Designing a minibinder for a GAF domain-containing protein from Burkholderiales

Target sequence: MTQKPNELKRLEELRRLMILDSTEERDYNDITRLASGLCDAPISLITLVDSDRQWFKSKVGLSISDTPRQWSFCSHAIEEPDKVFVVTDATKDDRFKDNPLVTGNPNIRFYAGAPLVTPSGEAIGSLCVMDSKPRDLAPEKLQELQLLASQVVSMMEKRAEFLGLFEQDKSSDNPV

Starting binder sequence: MELTPEELQELARRLYARYGKIPESIQEEARALRRELRRRGFSSRERTRALAAFLRRVEARARQ

The predicted pose of the binder on its target:
């Protein structure tokens, strides 16, 4: 019965970062390319989980920019912010076997997603890798993915701090 | 010329996206400017204009 207050706080953190629907940025693409290479996985995403969709700040190996939240592996990863969420074969997982990303293109089998956890403790998305082949990752690769995820959060926080300096306070002129 | 608050935000986003990490010294300059504008009682429009001019100077320096 307490899921709504936690989700509201998470969404407030996501909105605070001013990241949704922003333009492509090279520094984020460098992270997804690094994660893809590090894990030898053809797909890597920086995914943000909104209330009813997931949106990709950065993507390697995938051309779409968002999906319904119901299709998101990342939406499960954010439920346990302190660990990497791993699915070794999505076709054998009741949560994902009928997922359109599994039954159709890109035919996902493997997912590993390190949650993007803000300093307040809210998991707003994940840095993930995916593959069309079943597999796993060694513990040191999971740890490396978590390190990159923390770097992504640091980058988003610094970005938000800069943008906040130029945020106009409309309440001083016309409070609504 | 004169930007709306929304256009100022977009200018800031574009600059950040193009040049990545902004030096801390530049951020300190922005904070100091923001504080001074508020302390002196400038209107929202005047503050937006000053901040836009600041960002344009930062952009010009980054190109060189």
């Amino acid at each position: 019965m307490t899921q709504k207050p936690n989700e509201l706080k998470r969404l407030e953190e996501l909105r605070r970062l001013m990241i949704l629907d922003s333009t492509e940025e090279r520094d984020y693409n460098d992270i997804t390319r690094l994660a893809s290479g590090l894990c030898d996985a053809p797909i890597s995403l920086i995914t943000l989980v909104d209330s009813d969709r997931q949106w990709f700040k950065s993507k390697v190996g995938l051309s779409i920019s968002d999906t319904p939240r119901q299709w998101s592996f990342c939406s499960h990863a954010i439920e346990e912010p302190d660990k990497v969420f791993v699915v070794t074969d999505a076709t054998k997982d009741d949560r994902f076997k009928d997922n359109p990303l599994v039954t159709g293109n890109p035919n996902i089998r493997f997912y590993a997603g390190a949650p993007l956890v803000t300093p307040s403790g809210e998991a707003i998305g994940s840095l993930c890798v995916m593959d069309s082949k079943p597999r796993d990752l060694a513990p040191e690769k999971l740890q490396e993915l978590q390190l990159l995820a923390s770097q992504v959060v640091s980058m988003m926080e610094k970005r938000a701090e800069f943008l906040g300096l130029f945020e106009q306070d409309k309440s001083s002129d016309n409070p609504v | 010329m004169e930007l709306t608050p929304e256009e100022l935000q977009e200018l800031a986003r574009r600059l950040y996206a193009r040049y990545g990490k902004i030096p801390e010294s530049i951020q300190e300059e922005a904070r100091a400017l923001r504080r001074e504008l508020r302390r002196r009682g400038f209107s929202s429009r005047e503050r937006t204009r000053a901040l836009a001019a600041f960002l344009r100077r930062v952009e010009a320096r980054a190109r060189q």

All structures and binding effects described here were predicted by computation, and none was measured.

1. The first design changed the binder's Gly20 to Ala, Ser44 to Pro and Leu55 to Val. Gly20 had grazed the target's Asp27, Ser44 had hydrogen-bonded to Gln168 through both backbone and side chain, and Leu55 had rested against Phe166. The design came out far behind the start in the prediction, with no reliable binding arrangement. Proline lacks both a hydroxyl and a backbone NH, and valine has less reach than leucine, but no single edit could be blamed.

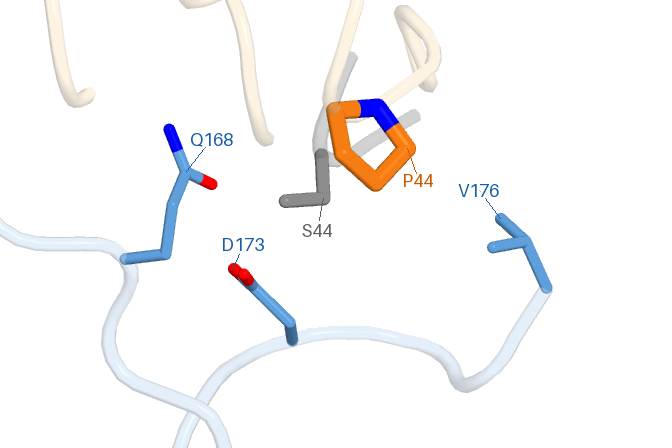
Ser44 to Pro beside the target's Gln168, Asp173 and Val176, with the old side chain gray, the new one orange and target residues blue. These views use one predicted model apiece and draw its polar contacts as dashes; the discussion ignores those that don't recur across predictions.

2. Gln27, in the binder's second helix, had lain against the target's Phe162, and the only edit was Gln27 to Met. This design came out ahead in the prediction and became the running best. Met27 kept the contact and also reached the target's Glu161. A flexible, nonpolar side chain probably suited the aromatic ring better than an amide, which is costly to take out of water.

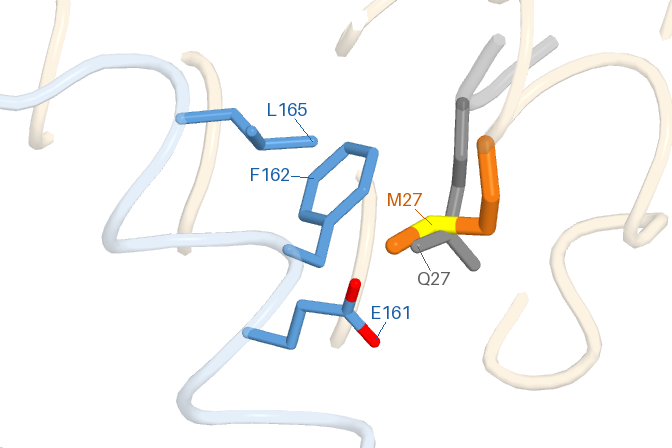
Gln27 to Met with the target's Glu161, Phe162 and Leu165.

3. Three edits fell in the first helix: Gln9 to Glu, Tyr16 to Ile and Ala17 to Pro. Gln9 had hydrogen-bonded to the target's backbone at Leu163 and Phe166 and touched Glu167. Tyr16 had covered the target's Arg159 and Phe162, and Ala17 had met Glu25. The prediction put this design far behind, and no dependable complex emerged. Each edit was a plausible cause, since they placed an acid beside Glu167, removed a broad ring and introduced a helix breaker.

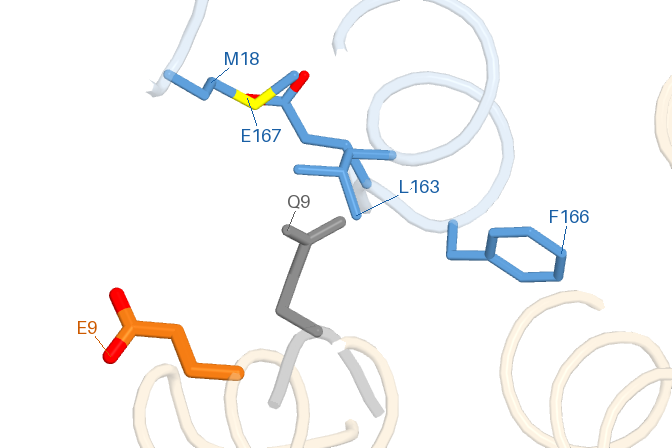
Gln9 to Glu, overlaid on the earlier design's pose, near the target's Leu163, Phe166 and Glu167.

4. The next design changed Leu8 to Ile, Gln9 to Met and Leu51 to Trp, all at binder positions in contact with the target's Phe166. It came out level with the running best and was not kept. Ile8 still met Phe166, Met9 lay along Leu163, Phe166 and Glu167, and Trp51 reached Leu165 as well as Phe166. The added nonpolar contact may have offset the loss of Gln9's hydrogen bonds and of the contact between binder Arg31 and target Leu165.

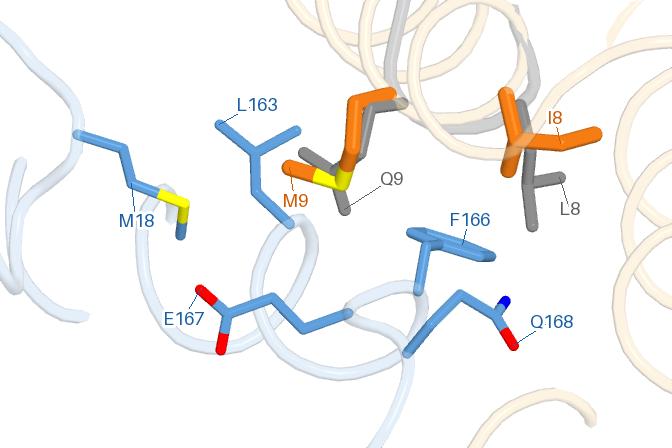
Gln9 to Met and Leu8 to Ile near the target's Leu163, Phe166, Glu167 and Gln168.

5. Lys21 to Tyr altered a binder loop residue that had brushed the target's Asp27, while Arg47 to Gln replaced a third-helix residue hydrogen-bonded to Gln168. The prediction was essentially unchanged, and neither edit was retained. Tyr21 found no lasting partner, and Gln47 only skimmed the target's Asp169. A new salt bridge from binder Arg34 to Asp169 perhaps made up for the lost bond.

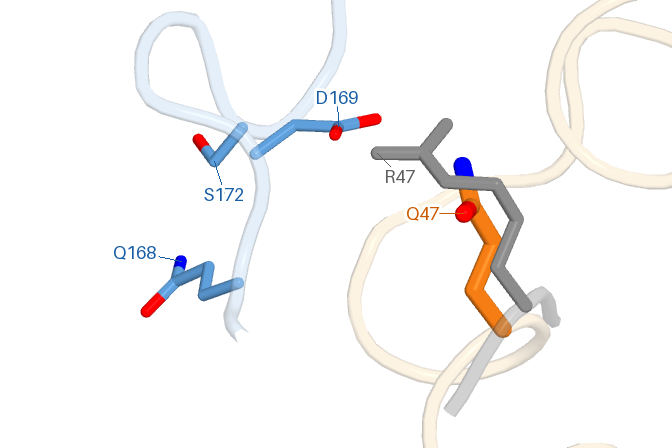
Arg47 to Gln near the target's Gln168, Asp169 and Ser172.

6. Gln9 to Glu was paired with Met27 to Gln, replacing the binder's hydrogen bonds to the target backbone and its contact with Glu161 and Phe162. The design fell far behind in the prediction and had no trustworthy placement. Because the starting binder had docked with Gln27, and this sequence differed from it only at position 9, the evidence pointed to Glu9. A charged carboxylate cannot donate hydrogen bonds as an amide does, and the target's Glu167 probably repelled it.

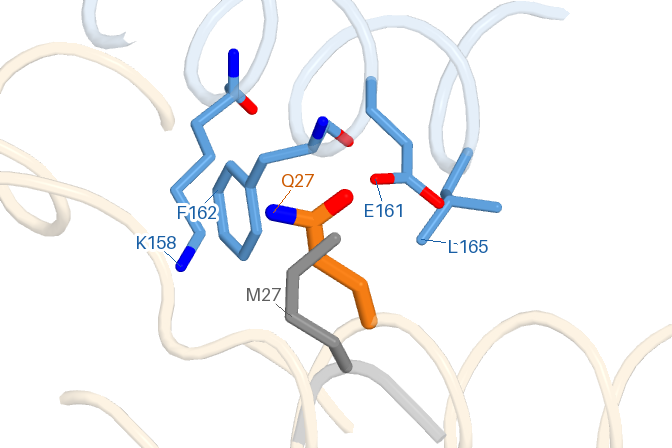
Met27 to Gln, overlaid on the earlier design's pose, near the target's Glu161, Phe162 and Leu165.

7. Ile26 to Val shortened a second-helix residue that had no persistent contact with the target. The design finished level and was set aside. Val26 also stayed clear of the target, so the missing methyl group apparently mattered little.

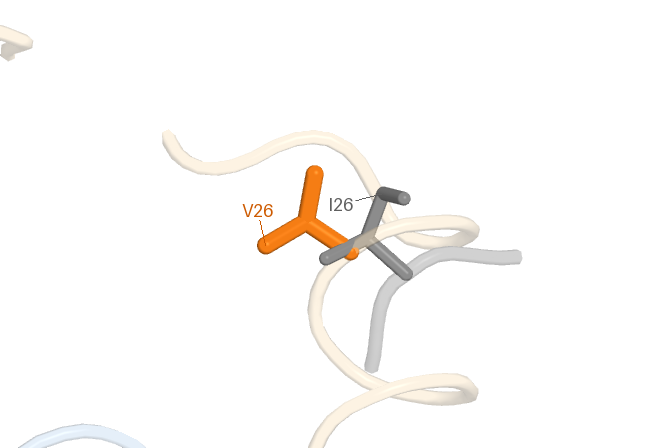
Ile26 to Val, with no target residue near enough to draw.

8. Ala12, midway along the binder's first helix, had sat against the target's Phe166, and the edit was Ala12 to Pro. The design came out behind in the prediction. Pro12 still touched the ring and binder Arg31 gained contact with Glu161, but Pro5 left the target's Gln168, Leu8 left Phe166, and Gln9 lost its bond to Leu163. Proline probably distorted the helix and displaced the preceding turns.

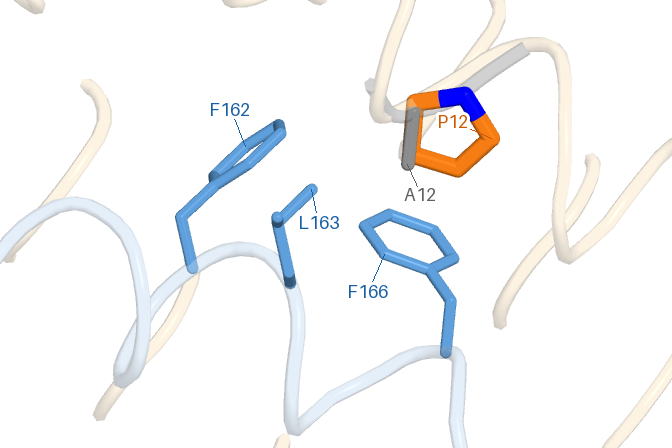
Ala12 to Pro beside the target's Phe162, Leu163 and Phe166.

9. Met27 to Ser and Ser44 to Ala trimmed two binder side chains. Met27 had lain against the target's Glu161 and Phe162, and in the running best Ser44 had hydrogen-bonded to Asp173. The prediction placed the pair behind. Ser27 scarcely reached Phe162 and Leu165, Ala44 only grazed Gln168, and binder Arg47 lost its bond to Gln168. Lost packing and lost hydrogen bonds may both have contributed.

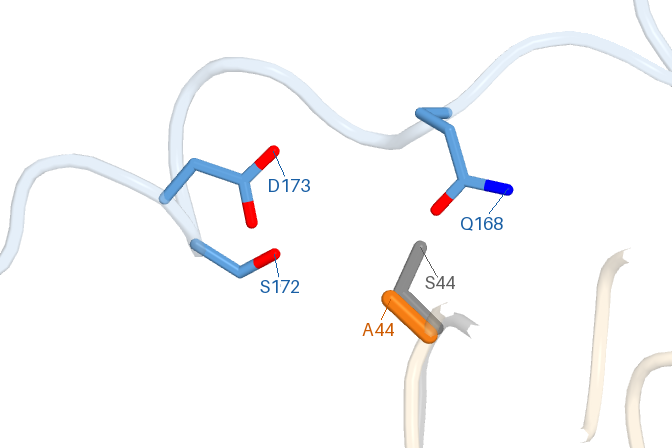
Ser44 to Ala near the target's Gln168, Ser172 and Asp173.

10. This design combined Gln9 to Ile, Tyr19 to Leu and Leu51 to Gln. Gln9 had bonded to the target backbone, Tyr19 had had no regular partner, and Leu51 had leaned on the target's Phe166. It came out ahead in the prediction, and all three edits entered the running best. Ile9 lay against Phe166 and Glu167, while Leu19 remained out of contact. Gln51 stayed on Phe166 and added hydrogen bonds to Gln168 and the backbone of Leu165. The binder had in effect moved its backbone bonding from the first helix to the third, a possible source of the gain, even though its Arg13 now sat near the target's like-charged Arg159.

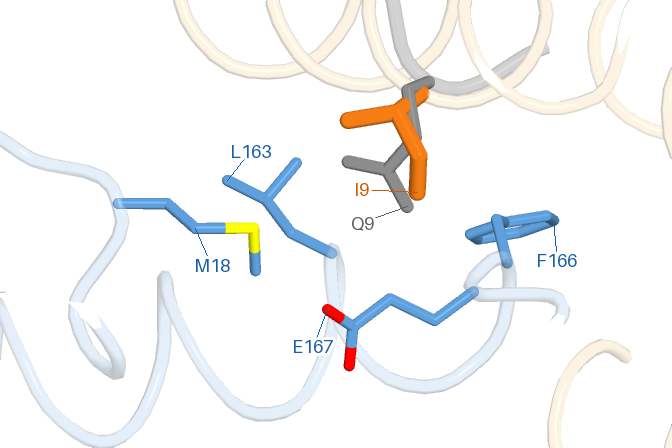
Gln9 to Ile with the target's Met18, Leu163, Phe166 and Glu167.

11. The edits were Pro5 to His, Ala12 to Ser and Arg31 to Lys. Pro5 had touched the target's Gln168 and Ala12 its Phe166, while Arg31 had formed a salt bridge with Glu161 and lain across Leu165. The design came out behind. Lys31 preserved both interactions and Ser12 still met the ring, but His5 made only glancing contacts. Binder Ile9 lost Phe166, and Arg47 lost its bond to Gln168. The first-helix edits seemed the likelier cause, though neither was tested alone.

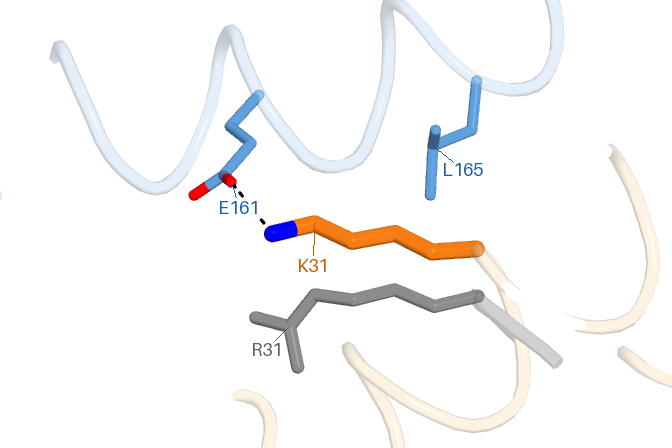
Arg31 to Lys with the target's Glu161 and Leu165.

12. Tyr16 to Arg replaced the binder ring that had covered the target's Arg159 and Phe162. In the prediction the design drew level, so Tyr16 stayed. Arg16 kept both contacts and formed salt bridges with the target's Glu25 and Asp27. However, binder Leu55 lost touch with Phe162, and Arg31 came close to the target's positive Lys158. Those changes, with the cost of stripping water from charged groups, may have cancelled the benefit.

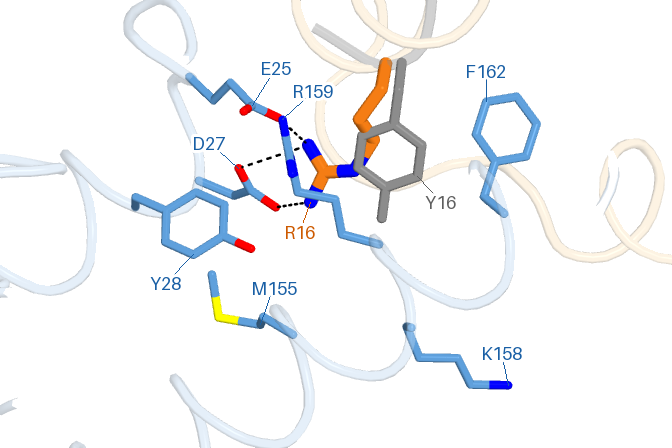
Tyr16 to Arg among the target's Glu25, Asp27, Arg159 and Phe162.

13. Ile9 to Glu was combined with Ile22 to Phe. Ile9 had lain against the target's Phe166 and Glu167, and Ile22, in the binder's loop, against Phe162. The prediction left this design far behind, without a credible binding mode. That matched the earlier designs carrying Glu9 and again suggested a misplaced charge, although the bulkier Phe22 could also have crowded the interface.

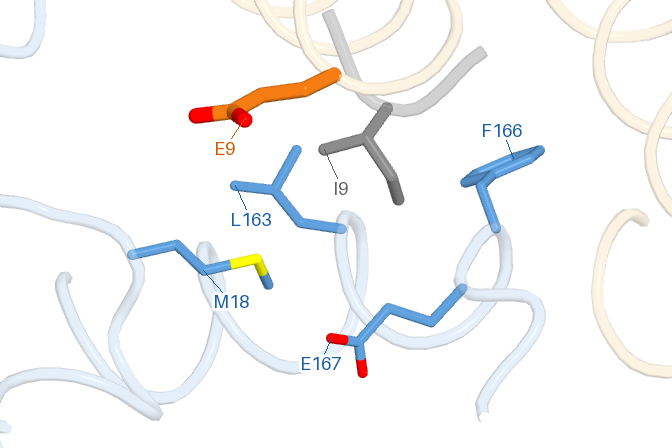
Ile9 to Glu, overlaid on the earlier design's pose, near the target's Met18, Leu163, Phe166 and Glu167.

14. Arg13 to Ser and Thr48 to Ile were made together. Arg13 had touched the target's Met18 and Leu163 and bonded to the Met18 backbone, but had also stood close to Arg159. Thr48 had hardly reached Gln168. The design came out ahead in the prediction and became the running best. Ser13 hydrogen-bonded to Arg159 and kept contact with Leu163, Ile48 settled against Gln168, and binder Ile9 now reached Met18. Relief of charge repulsion and fuller packing were both plausible reasons, and their shares could not be separated.

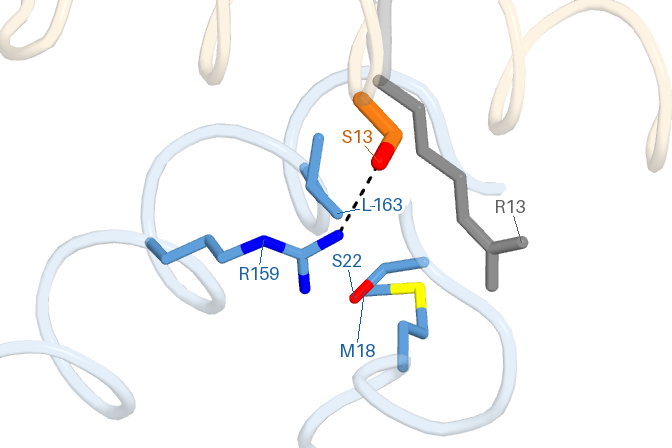
Arg13 to Ser with the target's Met18, Ser22, Arg159 and Leu163.

15. Arg38, in the binder's second helix, had hydrogen-bonded to the backbone of the target's Glu167, and the edit was Arg38 to Leu. The prediction hardly moved, and Arg38 was kept. Leu38 made no sustained contact, which suggested that this peripheral bond contributed little.

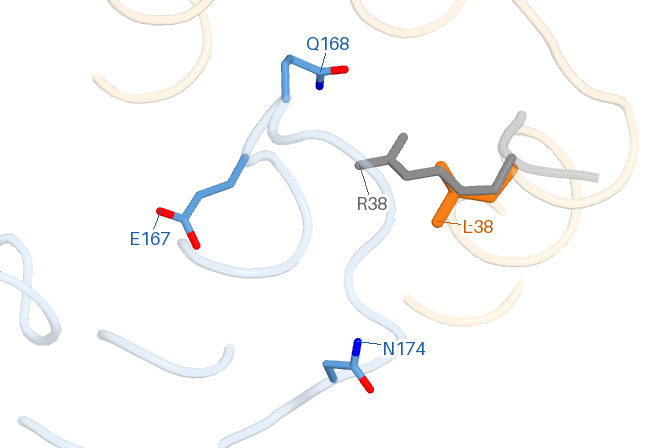
Arg38 to Leu near the target's Glu167, Gln168 and Asn174.

16. Leu8 to Met changed one of the binder residues surrounding the target's Phe166. The result was a tie with the running best, which stood. Met8 held the same contact, and binder Met27 additionally touched the target's Leu165. As with the earlier isoleucine, nonpolar character seemed to matter more here than exact shape.

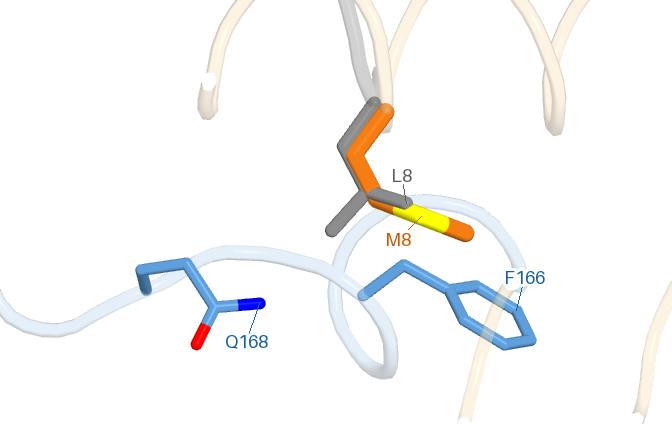
Leu8 to Met beside the target's Phe166 and Gln168.

17. Arg47 to Thr and Gln51 to Glu both altered the third helix. Each old residue had hydrogen-bonded to the target's Gln168, and Gln51 had also touched Phe166 and bonded to the Leu165 backbone. The design came out far behind in the prediction, with no convincing docked structure. Glu51 could not donate the amide's hydrogen bonds, and together the edits made the binder more negative near the target's Glu167 and Asp169, a likely source of repulsion.

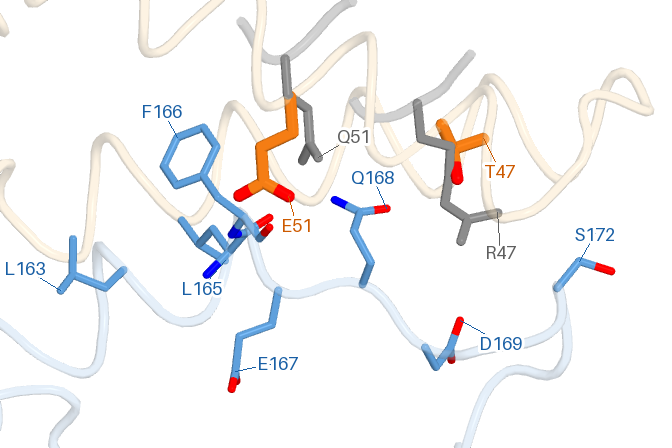
Arg47 to Thr and Gln51 to Glu, overlaid on the earlier design's pose, near the target's Leu165, Phe166, Gln168 and Asp169.

18. Three binder arginines were edited: Arg14 to Glu, Arg31 to Lys and Arg38 to Gln. Arg14 had skimmed the target's Thr23, Arg31 had engaged Glu161 and Leu165, and Arg38 had bonded to the Glu167 backbone. The design came out even and was not adopted. Lys31 again kept the salt bridge and the Leu165 contact, while Glu14 and Gln38 merely brushed the target. Either positive residue appeared to serve at position 31, and an acid seemed tolerable at the rim.

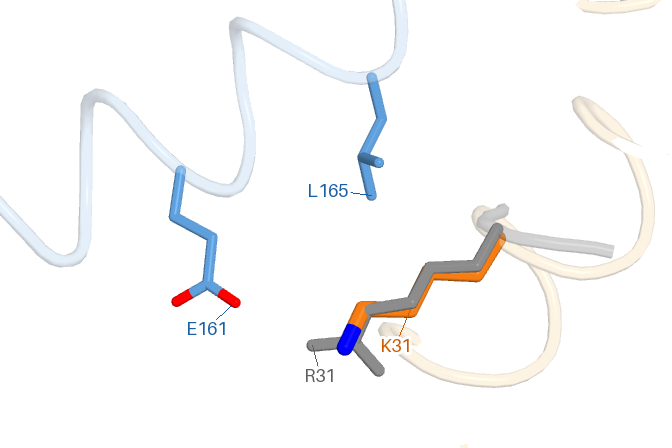
Arg31 to Lys beside the target's Glu161 and Leu165.

19. Ala17 to Ile enlarged a binder residue facing the target's Glu25, and Arg47 to Gln replaced a hydrogen-bond partner of Gln168. The prediction put the design far behind. Ile17 still met Glu25, but Gln47 had no stable contact, and binder Pro5, Ile9 and Ser13 lost their contacts with Gln168, Met18 and Leu163, respectively. Since Gln47 had been tolerated in design 5, the branched Ile17 may have pushed the first helix away, though the surrounding sequence had changed since then.

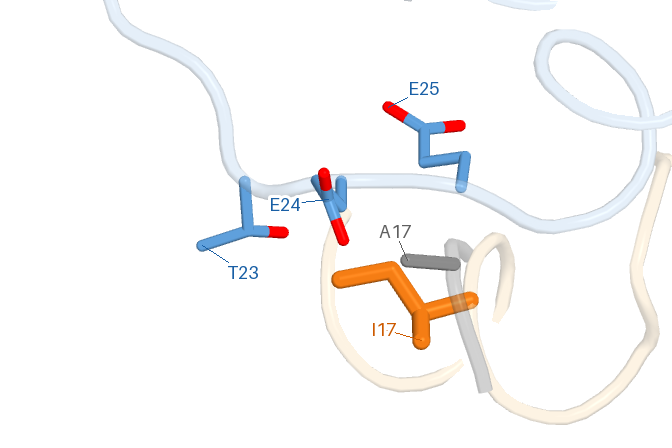
Ala17 to Ile near the target's Thr23, Glu24 and Glu25.

Design 14 was the best overall and came out far ahead of the start in the prediction, with a confidently modelled interface. It carried Gln9 to Ile, Arg13 to Ser, Tyr19 to Leu, Gln27 to Met, Thr48 to Ile and Leu51 to Gln.

Final binder sequence: MELTPEELIELASRLYARLGKIPESIMEEARALRRELRRRGFSSRERIRAQAAFLRRVEARARQ

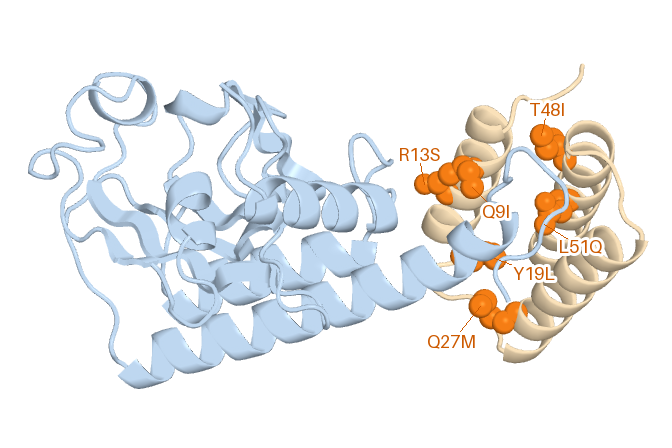
The whole final complex, with the target pale blue, the binder pale orange and side chains that differ from the start as orange spheres.

The predictions favored a binder that enclosed the target's Phe162, Leu163, Leu165 and Phe166 in mostly nonpolar side chains. Binder Leu8, Ile9, Ala12, Phe54 and Leu55 surrounded Phe166, while Tyr16, Ile22, Met27 and Leu55 covered Phe162. Methionine at position 27 was the one gain traced to a single edit. Around this core, the favored binder had a neutral amide at 51 for the Leu165 backbone and Gln168, Ile48 and Arg47 also engaging Gln168, a positive residue at 31 for Glu161, and a small hydrogen-bonding residue at 13 facing Arg159. Binder positions 26 and 38 tolerated the edits tried.

The predictions most clearly disfavored glutamate at binder position 9 and proline at 12. With less certainty, because the edits came in groups, they also argued against an acid at 51, a short side chain at 27, proline or branched bulk at 17, and loss of the serine at 44.